# Substitutions in a nanobody designed against β-methylmalyl-CoA dehydratase

The starting design was a 120-residue nanobody (VHH) that set all three complementarity-determining regions (CDRs) against a loop-rich surface of β-methylmalyl-CoA dehydratase from Chloroflexus aurantiacus. All structures and outcomes described here came from computation, not from measurement.

Target sequence: SAKTNPGNFFEDFRLGQTIVHATPRTITEGDVALYTSLYGSRFALTSSTPFAQSLGLERAPIDSLLVFHIVFGKTVPDISLNAIANLGYAGGRFGAVVYPGDTLSTTSKVIGLRQNKDGKTGVVYVHSVGVNQWDEVVLEYIRWVMVRKRDPNAPAPETVVPDLPDSVPVTDLTVPYTVSAANYNLAHAGSNYLWDDYEVGEKIDHVDGVTIEEAEHMQATRLYQNTARVHFNLHVEREGRFGRRIVYGGHIISLARSLSFNGLANALSIAAINSGRHTNPSFAGDTIYAWSEILAKMAIPGRTDIGALRVRTVATKDRPCHDFPYRDAEGNYDPAVVLDFDYTVLMPRRG

Starting nanobody sequence: EVQLVESGGGVVQPGGSLRLSCAASGFMFSEWSLYWYRQAAGIERELIAHINSDGWTRYVDSVKGRFTISRDNSENTMYLQMNSLRAEDTGLYYCAKPYDYHNVDVFDIWGQGTLVTVSS

Co-folded model of the target and the binder:
């Protein structure tokens, strides 16, 4: 029917095309409660309004990753409904603080196209911007996704692969001017280790594991209004590459972030997503573990009370992380690794 | 490196049986769907049997009831039991793995094939 959305196929995208995604979303206190119940995250900034107020915020803000998942989810019907794989992220910068009651909407621009050698798929690079109801940017990021062609014989578009940033520069990070760590409550935060106490190259095993349940990963994905078919439709997916519904990669990101509390409790908020790769599929029944490495310590211009840490968090399935699983000598990921996530967090400094 | 190695092909009379094996390495075998294809001379490869990670199977009509696909995840091996063989089953038999979802330039991966000849 002309009234149903078949999704876009690779040949439908045009370089420079702007897409205004439908279905703006008001985030509610109920959404926060569901998000917390799915991941059990203990970061005090997003869990405790008195804690957030002691730092100068109005109340507990929405978790950066929930913002990310909702902004991402708006794009799915237009960009990745017919996608085979979400391949990577770059240049993810968080902006204005989001609170319950805020309404988010997303616009995307096609900034790159490349047909794959098989002639059956292509890669679409998009720059997406999420804004609140006052048109303030809450998140911008680049992602690229492998999308099916409708017609394998359709001519390839001109190949354009954008230059992708390695990281979001510290000068581009958003630190709200009202935020102050002068009276930071270590006891409520749950750790005495601040920005000054971490060293570049330090590796931290987050120890605990969490098993993925089928209904929970699907519920999480629906919470974000992410309708990518591969997560939900077993009737189709039993004949697919795995024979199972695969877990949304963002669910793994949120699990890994929650696990990282044990070792990084004072990493209050994610300010940037520098890059991310979903290295192997995840399924219900897999137990997720994580470890982190401090990649860089960055002073924020004009601030002595808050610094930035660039962190790699690696998640594994069915493999505890005491020996820091990663890549072999040839650069191939260990088969147990399901996430390689490079992001920047804000953390109080001594001062 | 992903590798698929077929074996068990040979010459057999009509009505006979053969069991093909596909030894796999270099990937998480138990997580992936796997396929058997066949190729007769001058014809495109034909998907004949499919087994997913949970053991669900599907066959083309021409082999239903005669061929059985199976897998042994502890041995990283897939099998095709072929019974009641007919002359039209003659061809080169391939096992295959779907392309890796995180590598944009990877095609489905194929073994070298094993020849089955059904002749009187």
């Amino acid at each position: 029917s002309a009234k149903t959305n078949p999704g876009n196929f690779f040949e439908d995208f045009r370089l420079g095309q702007t897409i205004v995604h439908a279905t703006p979303r008001t985030i509610t206190e109920g959404d926060v409660a569901l998000y917390t119940s799915l991941y059990g995250s203990r970061f005090a900034l997003t869990s405790s309004t008195p804690f957030a107020q002691s730092l100068g915020l109005e109340r507990a803000p929405i978790d950066s990753l929930l913002v990310f998942h909702i902004v991402f989810g708006k794009t799915v019907p237009d960009i990745s409904l017919n996608a085979i794989a979400n391949l990577g992220y770059a240049g993810g910068r968080f902006g204005a603080v989001v609170y319950p009651g805020d309404t988010l909407s997303t616009t995307s621009k096609v900034i790159g196209l490349r047909q794959n050698k098989d002639g059956k798929t292509g890669v679409v690079y998009v720059h997406s911007v999420g804004v609140n109801q006052w048109d303030e940017v809450v998140l911008e990021y680049i992602r690229w996704v492998m999308v099916r062609k409708r017609d394998p014989n359709a001519p390839a578009p001109e190949t354009v692969v954008p230059d992708l940033p390695d990281s979001v520069p510290v000068t581009d990070l958003t630190v709200p001017y009202t935020v102050s760590a002068a009276n930071y409550n270590l006891a409520h935060a749950g750790s005495n280790y601040l920005w000054d106490d971490y060293e570049v190259g330090e590796k931290i095993d987050h120890v605990d594991g969490v098993t993925i349940e089928e209904a929970e990963h699907m519920q999480a994905t629906r919470l974000y209004q992410n309708t990518a078919r591969v997560h939900f439709n077993l009737h189709v997916e039993r004949e697919g590459r795995f024979g199972r519904r695969i877990v949304y990669g963002g669910h793994i990101i949120s699990l890994a972030r929650s696990l990282s509390f044990n070792g990084l409790a004072n990493a209050l908020s994610i300010a940037a997503i520098n890059s991310g790769r979903h290295t192997n599929p995840s399924f219900a029944g897999d137990t997720i573990y994580a470890w982190s490495e401090i990649l860089a310590k960055m002073a924020i211009p004009g601030r002595t009370d808050i610094g930035a840490l660039r962190v790699r968090t690696v998640a594994t399935k069915d493999r505890p992380c005491h020996d820091f699983p990663y890549r072999d000598a040839e650069g191939n990921y260990d088969p147990a690794v399901v996430l390689d996530f490079d992001y920047t967090v804000l953390m109080p400094r001594r001062g | 490196e992903v590798q698929l190695v077929e074996s068990g092909g040979g010459v057999v009379q009509p009505g006979g049986s053969l069991r093909l094996s596909c030894a796999a390495s270099g990937f998480m075998f138990s997580e992936w769907s796997l396929y058997w294809y066949r190729q007769a001379a001058g014809i495109e490869r034909e998907l004949i049997a499919h087994i997913n990670s949970d053991g669900w199977t599907r066959y083309v009509d021409s082999v239903k009831g005669r061929f059985t696909i199976s897998r042994d995840n502890s041995e990283n091996t897939m099998y095709l039991q072929m019974n009641s063989l007919r002359a039209e089953d003659t061809g080169l038999y391939y096992c295959a793995k779907p392309y890796d979802y995180h590598n944009v330039d990877v095609f489905d991966i194929w073994g070298q094939g094993t020849l089955v000849t059904v002749s009187s």

Numbering is sequential along each chain and follows no antibody scheme. CDR1 and CDR2 gripped target residues R238–G243: binder S33, N52 and S53 hydrogen-bonded to their backbone, W56 lay against R238 and E239, and R58 formed a salt bridge with E239. Binder E31 paired with target K317, while CDR3 reached from target I84, L87 and M146 to the T279–P281 loop.

Each trial was compared with the parent sequence, the best design up to that point.

## 1. N52S

N52S was likely a wash for predicted binding and was not retained. In CDR2, N52 had hydrogen-bonded to the backbone of target R238 and rested against G243, whereas the shorter serine only grazed this segment. A new salt bridge between binder D54 and target R238 may have helped offset the loss.

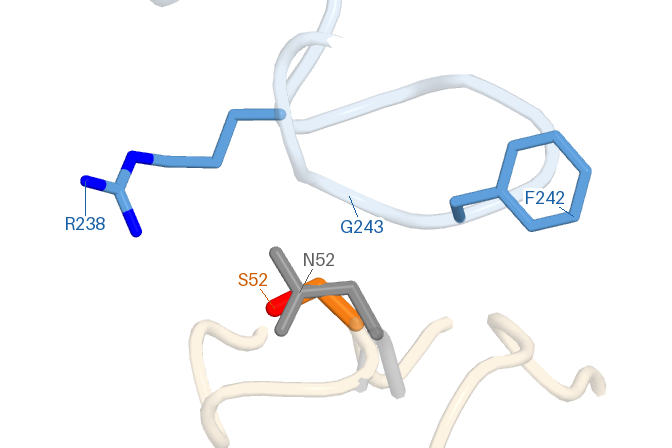
N52S beside target R238, F242 and G243, with the old side chain in gray, the new one in orange and target residues in blue. These views use one predicted model apiece and draw its polar contacts as dashes; a bond that most other predictions lack is treated as absent in the text.

## 2. V104N

There was reason to expect that V104N made binding neither stronger nor weaker, and the parent sequence stood. The CDR3 valine had leaned on target L87, while the polar asparagine found no stable partner. Binder Y101 picked up contacts with target L87 and M146, possibly compensating.

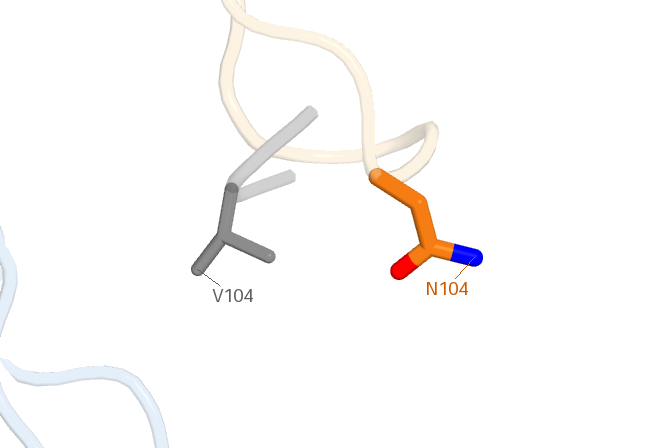
V104N, with the parent overlaid on the new pose and no target residue near enough to draw.

## 3. Y101S

The Y101S change seemed to help predicted binding slightly and was carried forward. The CDR3 tyrosine had lain against target A85, F242, N280 and P281. Serine traded that packing for a hydrogen bond to target R241, which also gained one from the backbone of binder Y99. Better satisfying the arginine's polar groups may have just outweighed the lost surface.

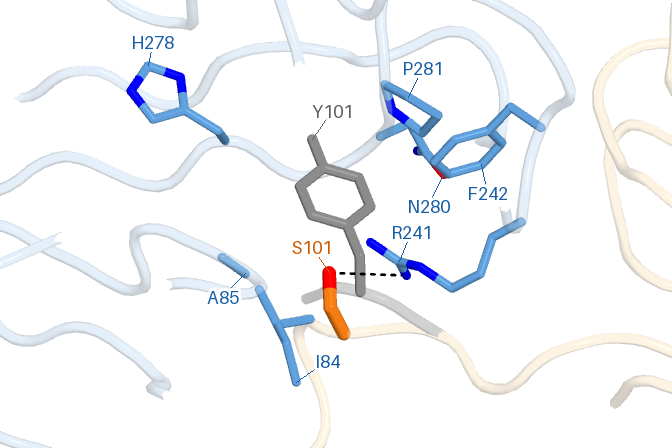
Y101S among target I84, A85, R241, F242, H278, N280 and P281.

## 4. S33D

S33D was predicted to be a large setback and was discarded. In CDR1, S33 had hydrogen-bonded to the backbone of target G240 and R241; with aspartate, the nanobody could not be placed reliably. A carboxylate cannot donate a hydrogen bond as a hydroxyl does, which may explain why it fared badly even beside an arginine.

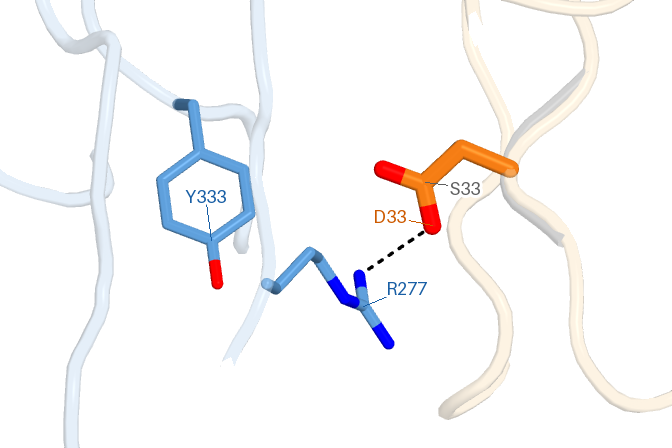
S33D, with the parent overlaid on the new pose and target R277 and Y333 shown.

## 5. Y99L

Y99L was expected to weaken binding and was not kept. In CDR3, leucine preserved the tyrosine's contact with target I84 and its backbone hydrogen bond to R241, but no longer packed against that arginine. A flat aromatic ring probably suited the arginine side chain better than a branched aliphatic group did.

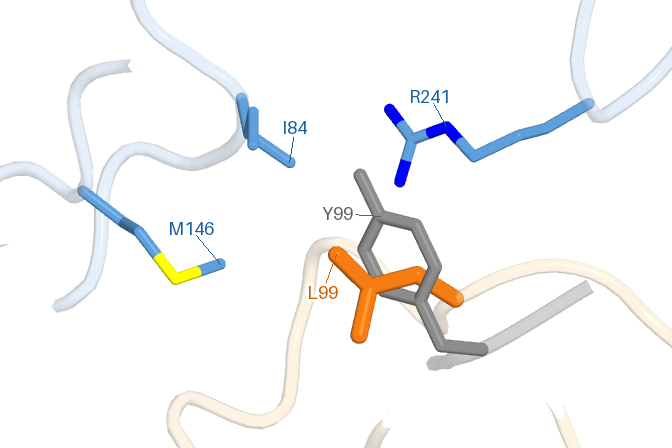
Y99L with target I84, M146 and R241.

## 6. W56E+Y99D

In the prediction, W56E+Y99D seemed to hurt badly, so the parent sequence was unchanged. Binder W56 had covered target R238 and E239, and Y99 had covered I84 and R241; the variant had no dependable binding geometry. Acids beside acidic E239 and nonpolar I84 were both plausible liabilities, but their effects were not separated.

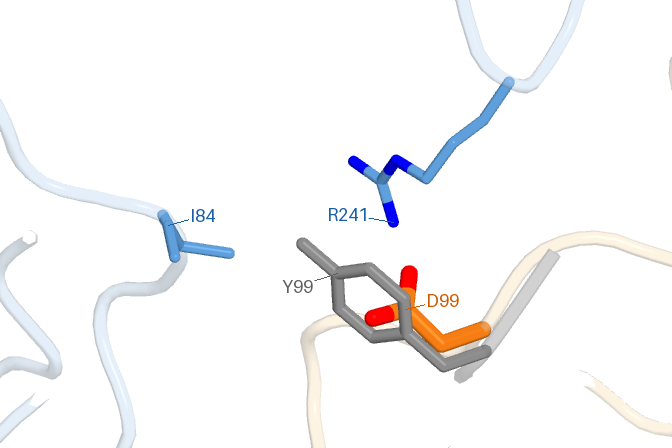
Y99D with target I84 and R241.

## 7. D54E+Y99F

D54E+Y99F was likely an improvement in modelled binding and became the parent sequence. In CDR2, D54 had lacked a stable partner, whereas the longer glutamate reached target R244 and formed a salt bridge. Binder F99 kept the tyrosine's interactions with target I84 and R241 and added M146, consistent with a less polar ring suiting that patch. Either substitution, or both, could have supplied the gain.

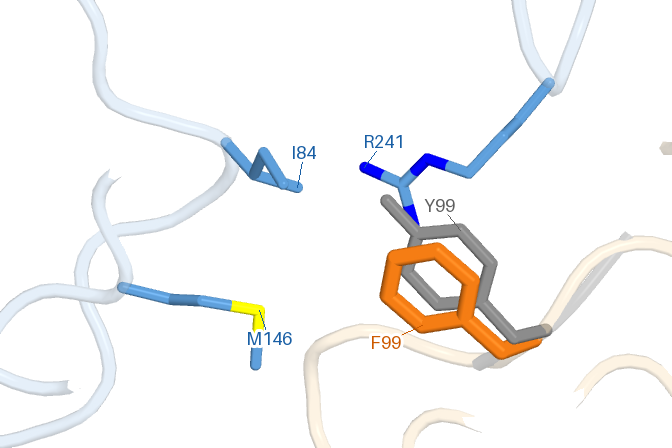
Y99F with target I84, M146 and R241.

## 8. E31W+W56R+V104S

There was reason to expect much weaker binding from E31W+W56R+V104S, which was dropped. No credible complex emerged. Tryptophan could not replace the salt bridge from binder E31 to target K317, and arginine at binder position 56 exchanged an aromatic surface for a positive charge near target R238. Binder V104 had held no lasting contact in the parent, making its replacement the least obvious cause.

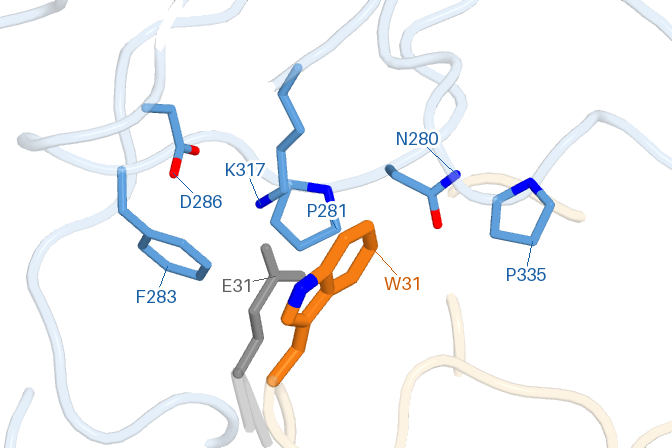
E31W with target N280, P281, F283, D286, K317 and P335.

## 9. W32Y+S53Y+V104I

The W32Y+S53Y+V104I change seemed to hurt computed binding and was set aside. Binder Y32 still met target F242, as the tryptophan had, and I104 gained a backbone hydrogen bond to target N116. Binder Y53, however, lay against target G243 and R244 without the serine's hydrogen bonds to F242, and neighbouring N52 lost its bond to target R238. Bulk at position 53 may have disturbed this close backbone pairing, although it was not tested alone.

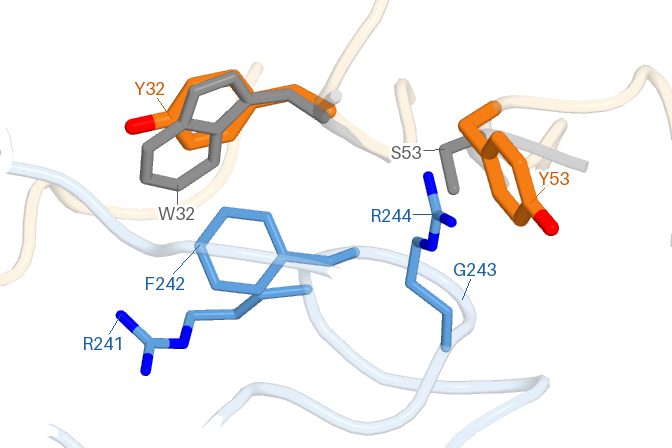
S53Y and W32Y with target R241, F242, G243 and R244.

## 10. M28Y+W32K+S101Y

M28Y+W32K+S101Y was likely a major setback for predicted binding and was not adopted. Binder M28 had touched target P335, W32 had packed against F242, and S101 had bonded to R241; the variant's placement was uncertain. Tyrosine at 101 had been only slightly less favorable earlier, so suspicion fell more on the CDR1 substitutions, perhaps the lysine near target R241, or on the combination.

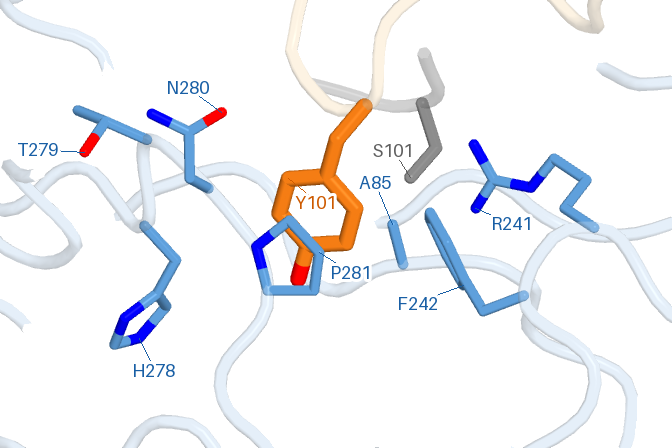
S101Y with target A85, R241, F242 and H278–P281.

## 11. H50L+V104L+V106M

H50L+V104L+V106M was expected to make binding much stronger, and all three substitutions were carried forward. In CDR3, L104 reached target L87, which the parent's valine had not, and its backbone bonded to N116. Binder V106 had rested on polar target N116 and D118, whereas methionine extended to I84 and T121 and made a backbone hydrogen bond to D118. In CDR2, L50 gave up the histidine's contact with target E239. Longer nonpolar side chains plausibly seated CDR3 better, though no single substitution could be credited.

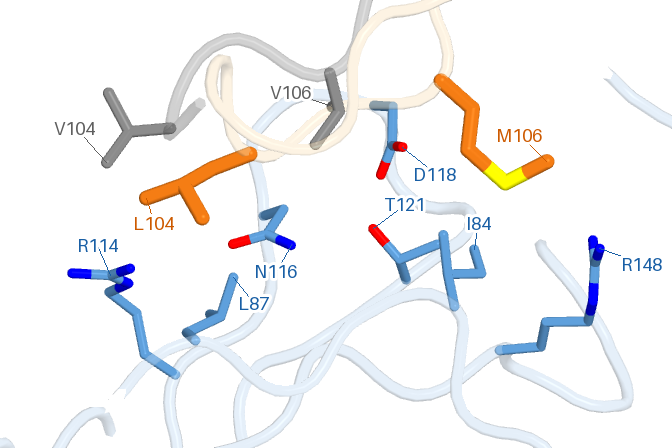
V106M and V104L with target I84, L87, R114, N116, D118, T121 and R148.

## 12. S53I+S101Y

The S53I+S101Y change seemed to hurt modelled binding severely and was rejected. The nanobody had no well-defined position on the target. Isoleucine lacked the hydroxyl through which binder S53 had bonded to the backbone of target F242. Binder S101 had only brushed the target, but a tyrosine there might have crowded the altered CDR3.

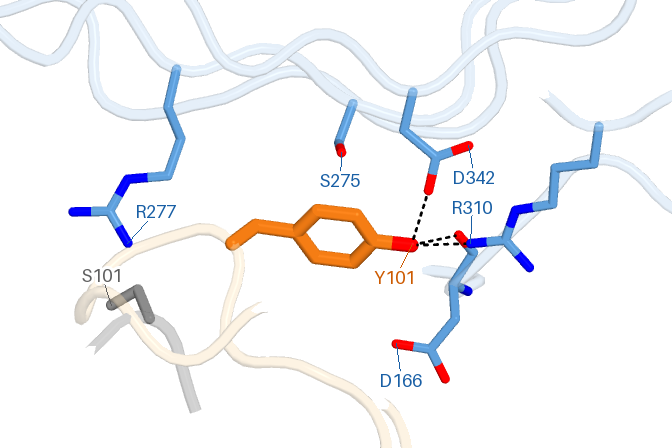
S101Y, with the parent overlaid on the new pose and target D166, S275, R277, R310 and D342 shown.

## 13. L104I+M106H

L104I+M106H was predicted to be a large setback, leaving the parent sequence in place. Binder I104 retained the leucine's interactions with target L87 and N116 and added V123. Binder H106 lost the methionine's packing against target I84 and T121 and scarcely reached D118. The contacts thus pointed to the more polar, less flexible histidine, without isolating it.

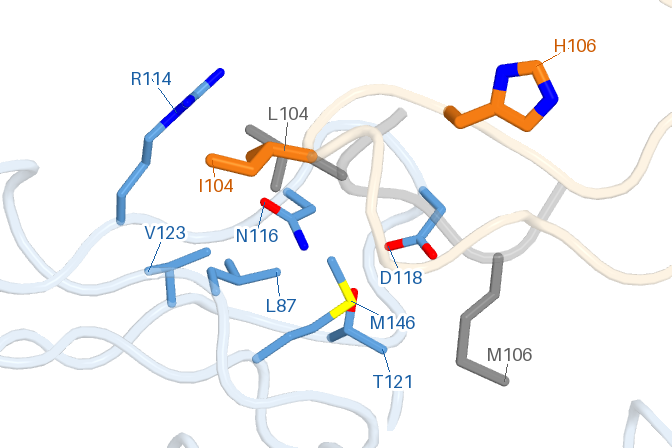
L104I and M106H with target L87, R114, N116, D118, T121, V123 and M146.

## 14. D105N

There was reason to expect that D105N made binding weaker, and it was not retained. The CDR3 aspartate had lain against target D118. Asparagine made no persistent contact, and the backbone hydrogen bonds from binder L104 and M106 to target N116 and D118 disappeared. Removing an acid beside another acid would ordinarily seem favorable, so D105 may instead have supported the loop's shape.

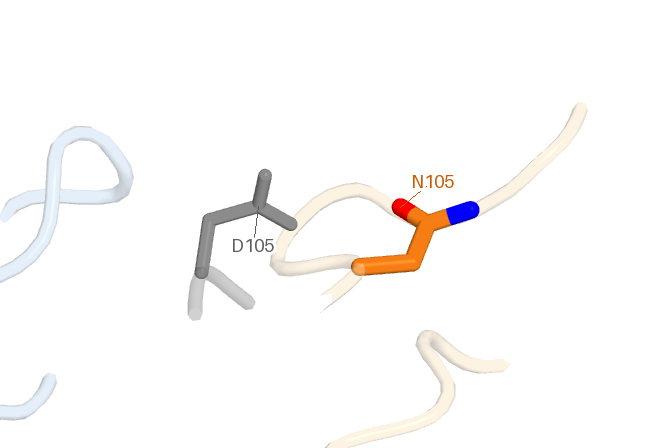
D105N, with the parent overlaid on the new pose and no target residue near enough to draw.

## Final design and predicted preferences of the target

The best design came from trial 11 and carried H50L+D54E+Y99F+Y101S+V104L+V106M. Its interface was confidently modelled, and it was predicted to bind far better than the starting design.

Final nanobody sequence: EVQLVESGGGVVQPGGSLRLSCAASGFMFSEWSLYWYRQAAGIERELIALINSEGWTRYVDSVKGRFTISRDNSENTMYLQMNSLRAEDTGLYYCAKPFDSHNLDMFDIWGQGTLVTVSS

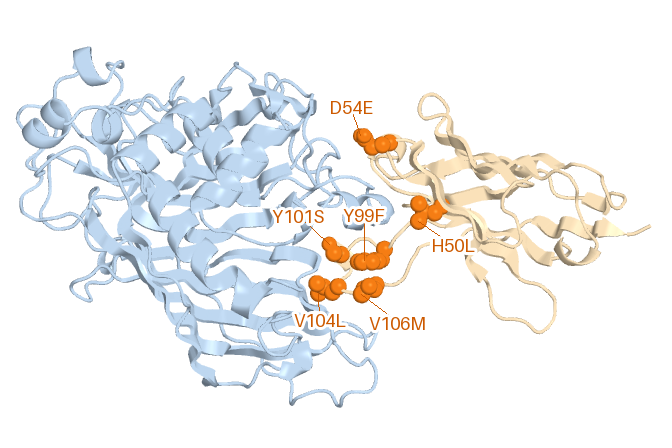
The final complex, with the target in pale blue, the nanobody in pale orange and substituted side chains as orange spheres.

The predictions favored a close polar fit to target R238–R244. Binder serines at 33 and 53 bonded to its backbone, tryptophans at 32 and 56 covered its side chains, and E54 and R58 met the opposite charges of target R244 and E239. Binder E31 added a salt bridge to target K317.

In CDR3, they favored an aromatic ring at 99 against target I84 and R241 and, slightly, serine over tyrosine at 101. The preferred combination also placed leucine at 104 and methionine at 106 against target L87, I84 and T121, with aspartate between them.

Aspartate at 33, leucine at 99 and asparagine at 105 were each disfavored alone. Bulk at 53, charge at 32, 56 or 99, tryptophan at 31 and histidine at 106 also appeared worth avoiding, although those predictions came only from combined substitutions.